Our target is a glutathione S-transferase C-terminal domain-containing protein from Aphanomyces: MSLSLDKSADATFLRFAARFCGVKTSSAAHGEIRLKVGNVLLHQPNTIVRYFARAADRELELIGQNALEQAEIAHYMDVATTLRSSDPVNPVMHWEALDKALVSKVYLVGNRPTLADASMFWSLYGAFHQAKASLAPFVNLRRWFNQIQHTVGVCGFPDVDVVAIPVPTHVLLV

Our starting binder is a 65-residue minibinder: VPLTPEERALLEAGFIELQEEVENFRAELRRLQASGSDPKDIEFVRTMIRDYEDYMAEIRRELRQ

Predicted structure:
């Protein structure tokens, strides 16, 4: 399969997502975002990423095992697309919603990393890395982000520096 | 186990997302057919459409509860 990329935020997400899914692509072409599989052309970033999961034989793991998981993962992938734009609407509202959803969860959906986690991590990386947004109130989101950045398939990806996140001092004493 | 309002909203949103995927593949299928493409490429796209339509049918069944 061959991947054509532009210089957009979606293009960098697709490079990350290909590695997260464990697929190899030829990615030297200039132009619009496009995945070519034989003569089939896929243009939408989330369509391409779902195909990566299928090509790796990891659809049930990464896209969902049942209707509810599939819907939840699709939701988070759509929100991540919105947050990845150059001027996202209400990012703090999404951060608050994510923090609440994570109060009792290790991963966004199910009991393992999915494309929900990978997509959302990539879309939040800039905010955590640049320290321009105050993420201090979002305790569960910070815990989740720290965990995902150390996950296999994320850790050691080129252009991803580990973000220092303070460990809560009182959790172990209560 | 009954659906919560939150789960119902997620299933409804997920159905719409998958419907958009199907429409994207149907557009690609029309392009391949108009160009007289290899039957294997046409069957690939038809299989993708069928798989996503099956997921949408599962969501619709869950929503009927």
């Amino acid at each position: 399969m061959s991947l054509s990329l532009d210089k957009s935020a979606d293009a960098t997400f697709l490079r990350f997502a290909a590695r997260f899914c464990g697929v190899k692509t030829s990615s030297a072409a200039h132009g619009e975002i496009r995945l070519k599989v034989g003569n089939v052309l896929l243009h939408q970033p989330n369509t391409i990423v779902r195909y990566f999961a299928r090509a790796a034989d990891r659809e049930l793991e990464l896209i969902g095992q049942n209707a509810l998981e599939q819907a939840e993962i699709a939701h988070y992938m759509d929100v991540a697309t919105t947050l990845r734009s150059s001027d996202p609407v209400n990012p703090v509202m999404h951060w608050e919603a994510l923090d609440k959803a994570l109060v009792s969860k290790v991963y966004l959906v199910g009991n393992r990393p999915t494309l929900a986690d990978a997509s959302m991590f990539w879309s939040l990386y800039g905010a955590f890395h640049q320290a321009k947004a105050s993420l201090a109130p979002f305790v569960n989101l910070r815990r989740w982000f720290n965990q995902i950045q150390h996950t296999v398939g994320v850790c050691g990806f080129p252009d991803v520096d580990v973000v220092a996140i303070p460990v809560p001092t009182h959790v172990l004493l209560v | 186990v009954p659906l919560t309002p939150e789960e119902r909203a997620l299933l409804e949103a997920g159905f719409i997302e998958l419907q958009e995927e199907v429409e994207n593949f149907r557009a690609e299928l029309r392009r391949l057919q108009a160009s007289g493409s290899d039957p294997k490429d046409i069957e690939f796209v038809r299989t993708m459409i069928r798989d996503y339509e099956d997921y949408m049918a599962e969501i619709r069944r869950e929503l009927r509860q």

The binder lays two helices across a site with three main parts. At one end, target residues V37 to L42 form strands and a loop. In the middle, a helix presents T47, R50, Y51 and R54. At the other end lies a helical stretch from A67 to D78.

Every structure and outcome here comes from computation, and no affinity has been measured. Each trial makes substitutions in the parent sequence, the best design so far, and only an improvement is carried forward.

## Trial 1: E17Y+Y52D

We begin with binder E17, which rests on target A74 and the like-charged D78, and binder Y52, which lies against target R50. In the E17Y+Y52D variant, the predicted interaction is preserved. Y17 now meets target R50, and D52 forms a salt bridge with target R54. Gains and losses may cancel.

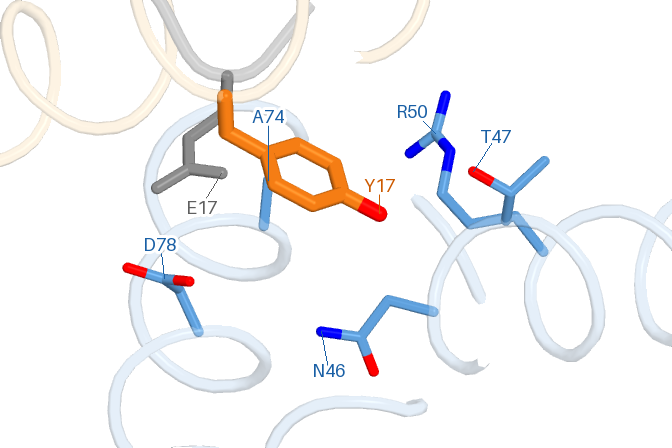
E17Y near target R50, A74 and D78, with the old side chain gray, the new one orange and target residues blue. Here and below, any dashes link polar atoms that lie close in one sampled model; the description keeps to bonds found in a majority of the models.

## Trial 2: D41L+E58R

Binder D41 hydrogen-bonds to target N39, including its backbone, while binder E58 grazes target A67. Following D41L+E58R, the target is predicted to be bound far worse. The binder has no reliable placement. Leucine's side chain cannot hydrogen-bond, a plausible cause, but two things have changed.

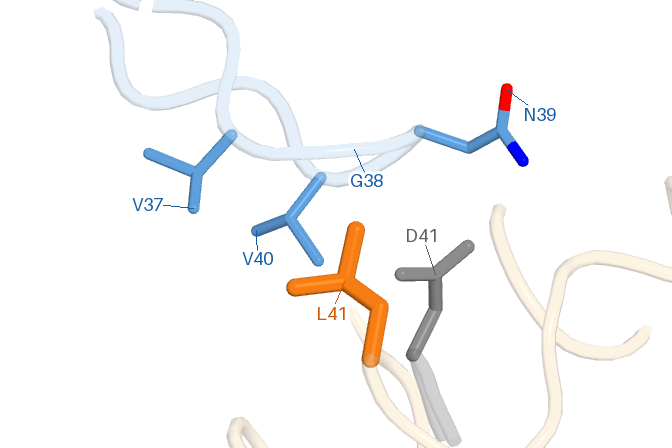
D41L, laid onto the parent's pose, beside target V37 to V40.

## Trial 3: E21L+Y52D

Binder E21 hydrogen-bonds to target T47 and pairs with R50, which binder Y52 also touches. With E21L+Y52D in place, modelled binding is far looser. L21 keeps only nonpolar contact, while D52 bridges to target R50 and R54. Since Y52D was tolerated alongside E17Y, suspicion falls on losing E21's polar bonds.

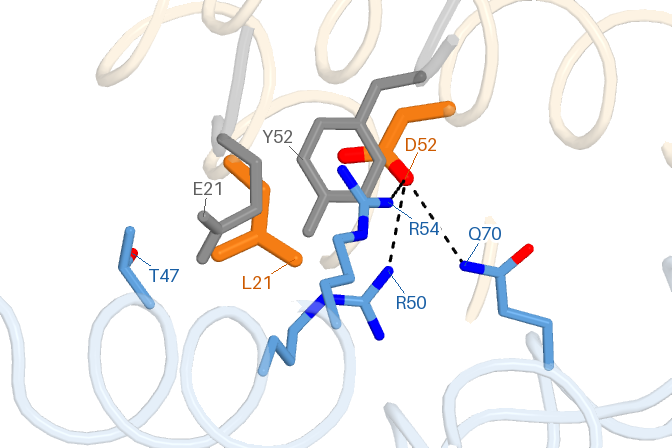
E21L+Y52D with target T47, R50, R54 and Q70.

## Trial 4: M48L

Binder M48 leans on target R54. The predicted consequence of M48L for complex formation is essentially none. Leucine makes the same contact, so either greasy side chain seems to serve.

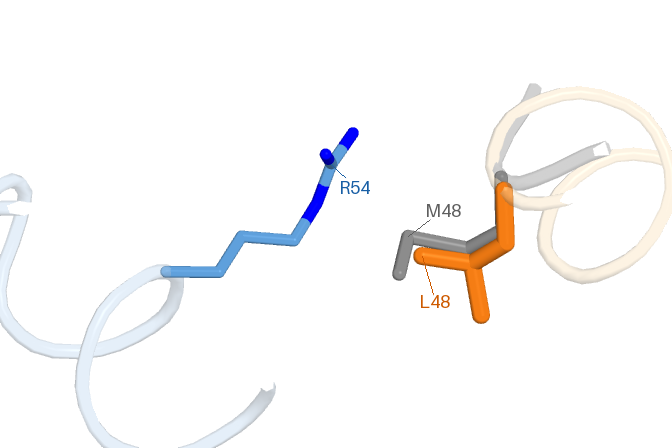
M48L beside target R54.

## Trial 5: E28I

Binder E28 touches target V40 and L41 and hydrogen-bonds to the L41 backbone. E28I seems to hurt predicted binding. Isoleucine only brushes the strand, and binder R31 and L32 lose contacts nearby. The likely problem is that a hydrocarbon cannot satisfy an exposed backbone group.

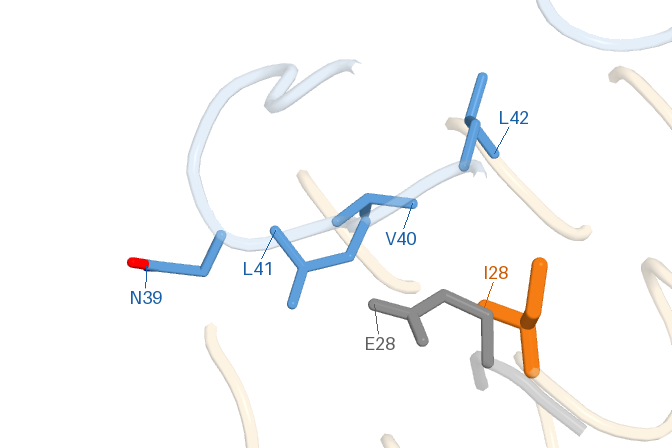
E28I with target N39 to L42.

## Trial 6: L10I+T47S

Binder L10 sits against target E72 and H75, and the binder's own T47 skims target R54. Against the parent, L10I+T47S is predicted to bind tighter, and it becomes the new parent sequence. I10 keeps both contacts, S47 hydrogen-bonds to target R54, and binder A13 and L18 reach target H75 and A74. We cannot credit either substitution alone.

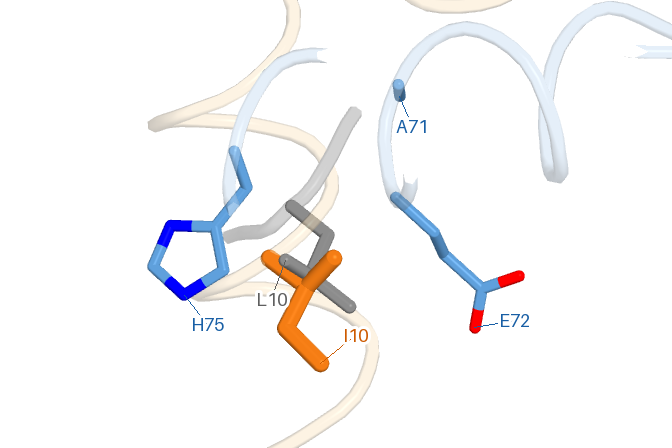
L10I with target A71, E72 and H75.

## Trial 7: R31I

Binder R31 hydrogen-bonds to the target's N39 backbone and lies along L41. In the R31I variant, the computed interaction is weakened. Isoleucine makes no lasting contact, probably lacking both arginine's reach and its hydrogen-bond donors.

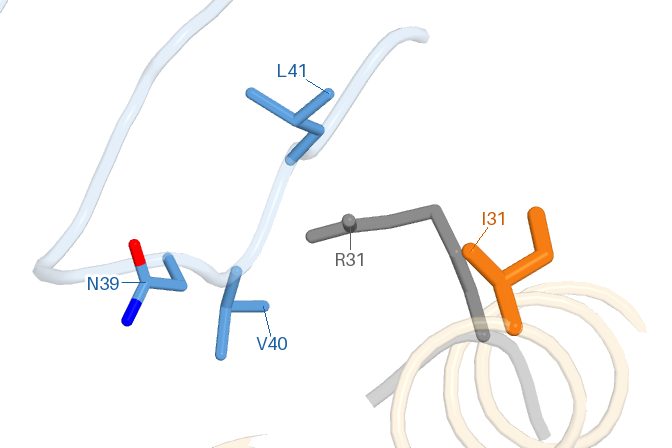
R31I with target N39, V40 and L41.

## Trial 8: R31I+D51W

Now take R31, with that same backbone bond, together with binder D51, which pairs with target R54 near the like-charged E59. Following R31I+D51W, we expect the target to be bound far worse. I31 is again disengaged, and W51 touches target R54, E59 and I63. The drop exceeds that of R31I alone, suggesting that bulk cannot replace this salt bridge.

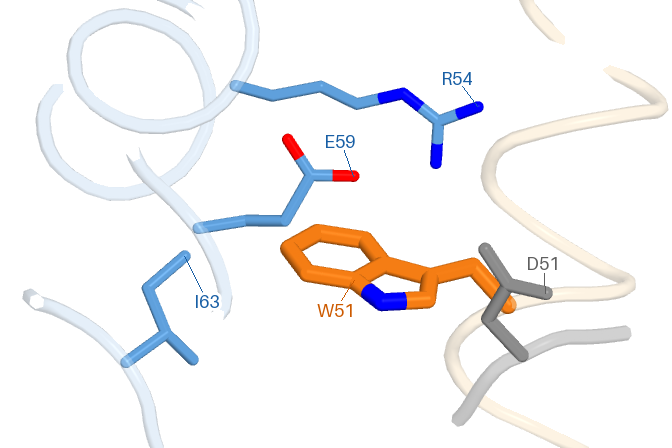
D51W with target R54, E59 and I63.

## Trial 9: E58R

In this parent, binder E58 rests on target A67. With E58R, the binder is predicted to hold the target more loosely. Arginine merely grazes target A67 and Q70, and binder Y55 loses target N66. Perhaps it fits poorly, although these contacts give no clear cause.

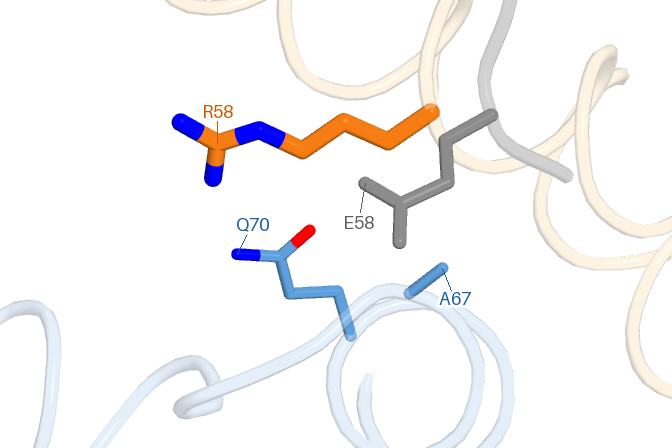
E58R with target A67 and Q70.

## Trial 10: I10Q+D38E

Binder I10 contacts target E72 and H75, while D38, in the binder's loop, brushes target N39. For complex formation, I10Q+D38E brings a predicted loss. Q10 retains only E72, and E38 finds no regular partner. Reduced nonpolar packing may matter, but the pair obscures the cause.

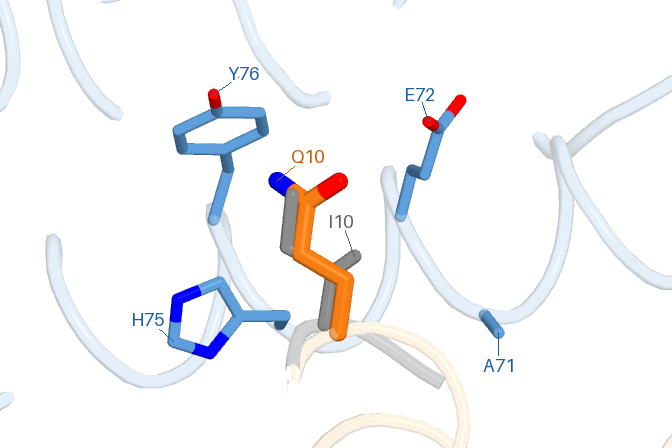
I10Q with target A71, E72, H75 and Y76.

## Trial 11: E21D+V45T

Binder E21 bonds to target T47 and R50, and binder V45 nestles against target V40. E21D+V45T appears to hurt modelled binding. D21 keeps those bonds, whereas T45 nearly loses V40. Either the shorter acid or the more polar threonine could be responsible.

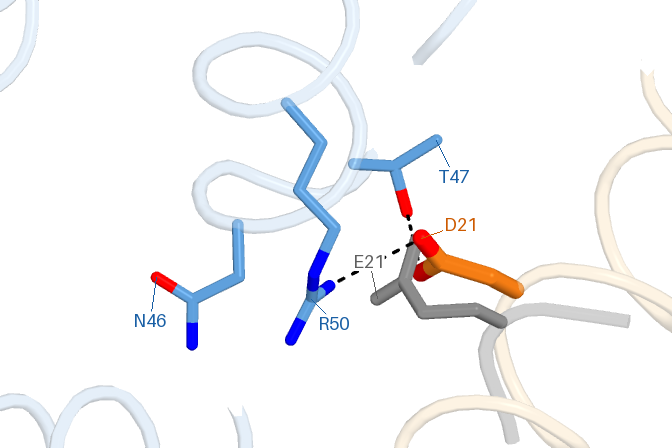
E21D with target N46, T47 and R50.

## Trial 12: L11A

Binder L11 lies against target L68. So, L11A versus the parent: they are predicted to bind about the same. Alanine only skims target L68 and A71, but binder L3 picks up L68, which may compensate.

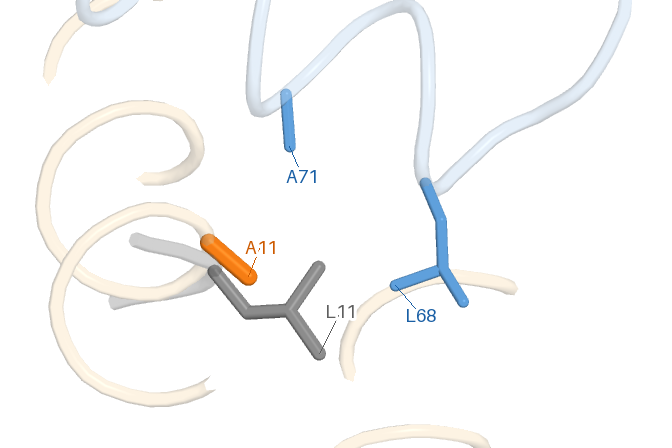
L11A with target L68 and A71.

## Trial 13: E28D

We return to binder E28 and its bond to the target's L41 backbone. In the E28D variant, the predicted interaction is greatly weakened. The bond disappears, as do contacts with target A74 and H75. Aspartate has the same charge but one less carbon, so reach seems to matter.

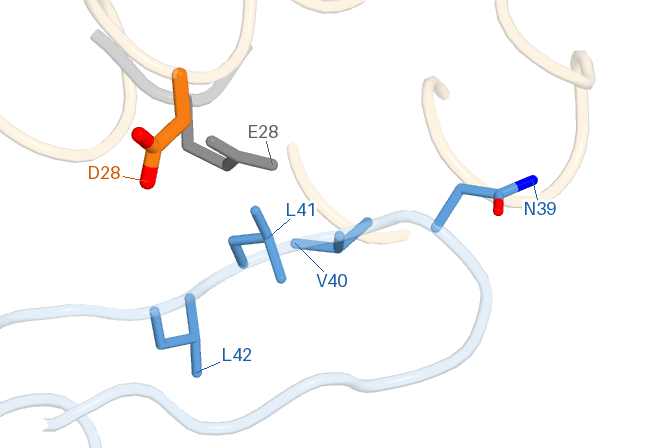
E28D with target N39 to L42.

## Trial 14: E17M

Binder E17 touches target A74 and D78, acid beside acid. Following E17M, the target should be bound worse, by prediction. M17 keeps only D78, and neighbouring binder residues lose target A74 and H75. That lost packing may outweigh any relief of repulsion.

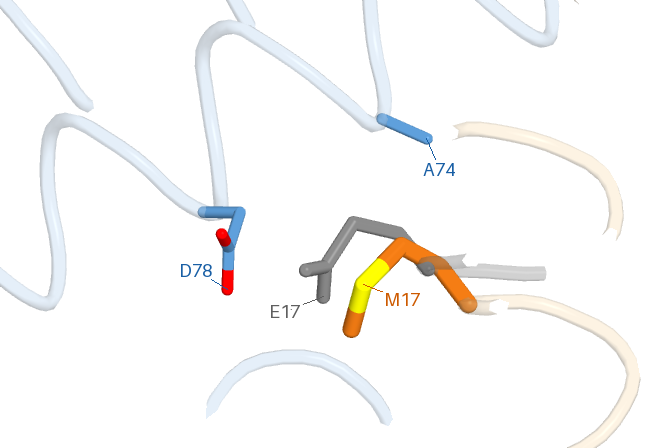
E17M with target A74 and D78.

## Trial 15: D41I

Binder D41 hydrogen-bonds to target N39 and touches V40. With D41I alone, predicted binding is far looser. No dependable arrangement of the complex emerges. This isolates position 41 and suggests that its hydrogen bonds anchor the binder to the target's loop.

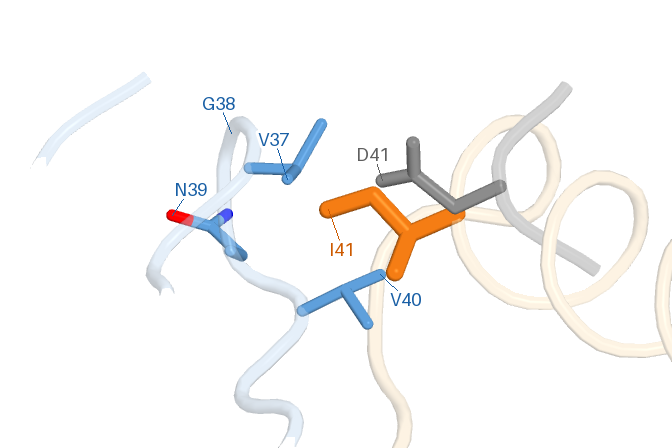
D41I beside target V37 to V40.

## Trial 16: E21D+D41S

Here we change binder E21, partner of target T47 and R50, along with D41, partner of target N39. The computed consequence of E21D+D41S is a loss. D21 keeps its polar bonds. S41 makes only glancing contact, though binder D38 now hydrogen-bonds to N39. That may soften the loss of the anchor, but the two effects cannot be separated.

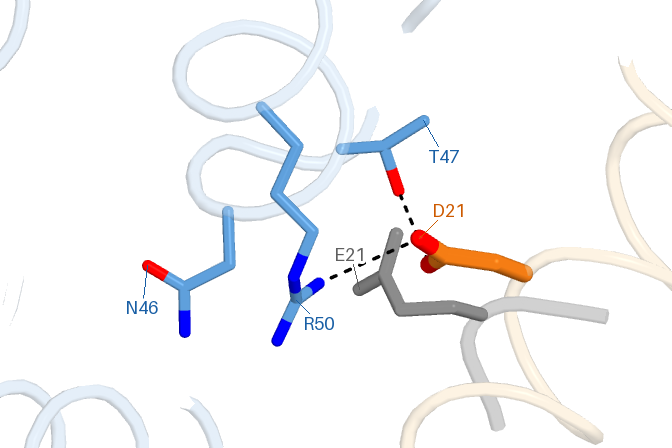
E21D beside target N46, T47 and R50.

## Trial 17: G14A

Binder G14 hardly reaches target A71, A74 and H75. G14A seems to help predicted binding, and this variant becomes the parent sequence. The new methyl meets target A71, as does binder I10, while binder E17 comes off target A74 and D78. Alanine probably fills a small gap, and it also favors a helix more than glycine does.

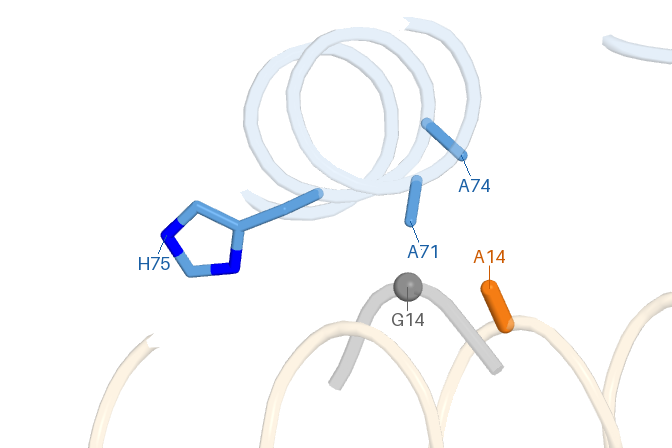
G14A with target A71, A74 and H75.

## Trial 18: L18F

In this parent, binder L18 has no consistent partner. Set against it, the L18F variant is predicted to bind tighter and takes over as parent. F18 reaches target A74, while binder F44 and Y52 gain target V37 and R50. The larger ring likely spans a gap that leucine leaves open.

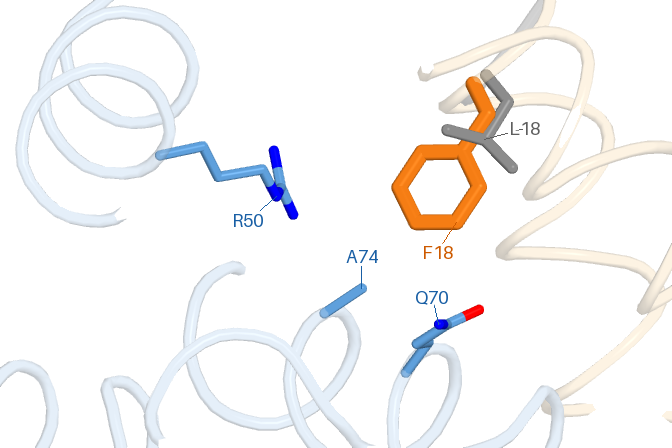
L18F with target R50, Q70 and A74.

## Trial 19: E28Q

Binder E28 still hydrogen-bonds to the target's L41 backbone. In the E28Q variant, the modelled interaction is preserved, so the parent stays. Glutamine keeps that bond, although binder R31 and L32 lose contacts, as they did with E28I. Length and hydrogen bonding therefore seem to matter more than charge at position 28.

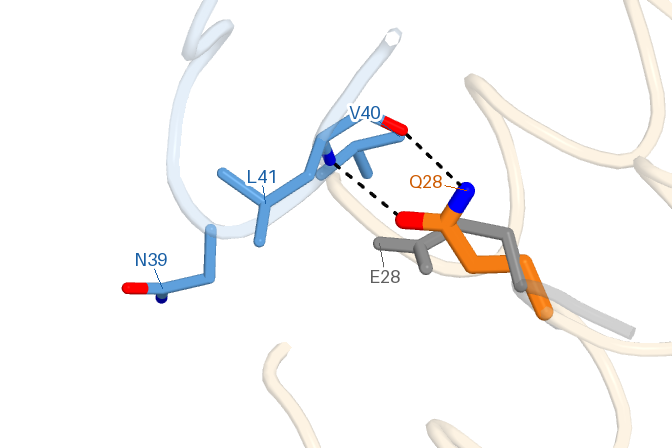
E28Q with target N39, V40 and L41.

## What this target wants

The best design carries L10I+G14A+L18F+T47S and is predicted to bind far better than the start, with a confidently modelled interface: VPLTPEERAILEAAFIEFQEEVENFRAELRRLQASGSDPKDIEFVRSMIRDYEDYMAEIRRELRQ

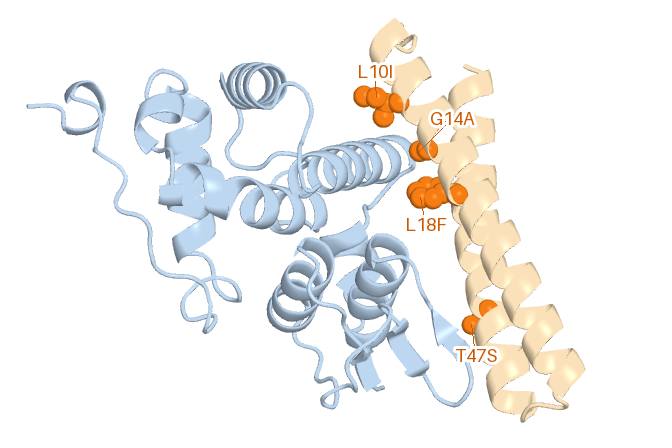
The final complex, with the target pale blue, the binder pale orange and side chains that differ from the start as orange spheres.

At the target's strands and loop, the predictions favor polar side chains that reach the backbone: aspartate at binder position 41, glutamate or glutamine at 28, and arginine at 31. Around them, binder F25, F44 and V45 cover target L42 and V40.

In the middle, they favor acids at binder positions 21 and 51, facing target R50 and R54, though that evidence comes from paired substitutions. Methionine and leucine serve equally at 48.

Along the target's A67 to D78 helix, they favor nonpolar side chains sized to the space: alanine at binder position 14 over target A71, and phenylalanine at 18 over target A74. Isoleucine at 10 improves the prediction in company with serine at 47, while position 11 tolerates alanine.

The predictions argue against methionine at 17 and arginine at 58. Above all, they argue against shortening the side chain at 28 or trading the polar anchors for hydrophobic residues, even where the neighbouring target surface looks greasy.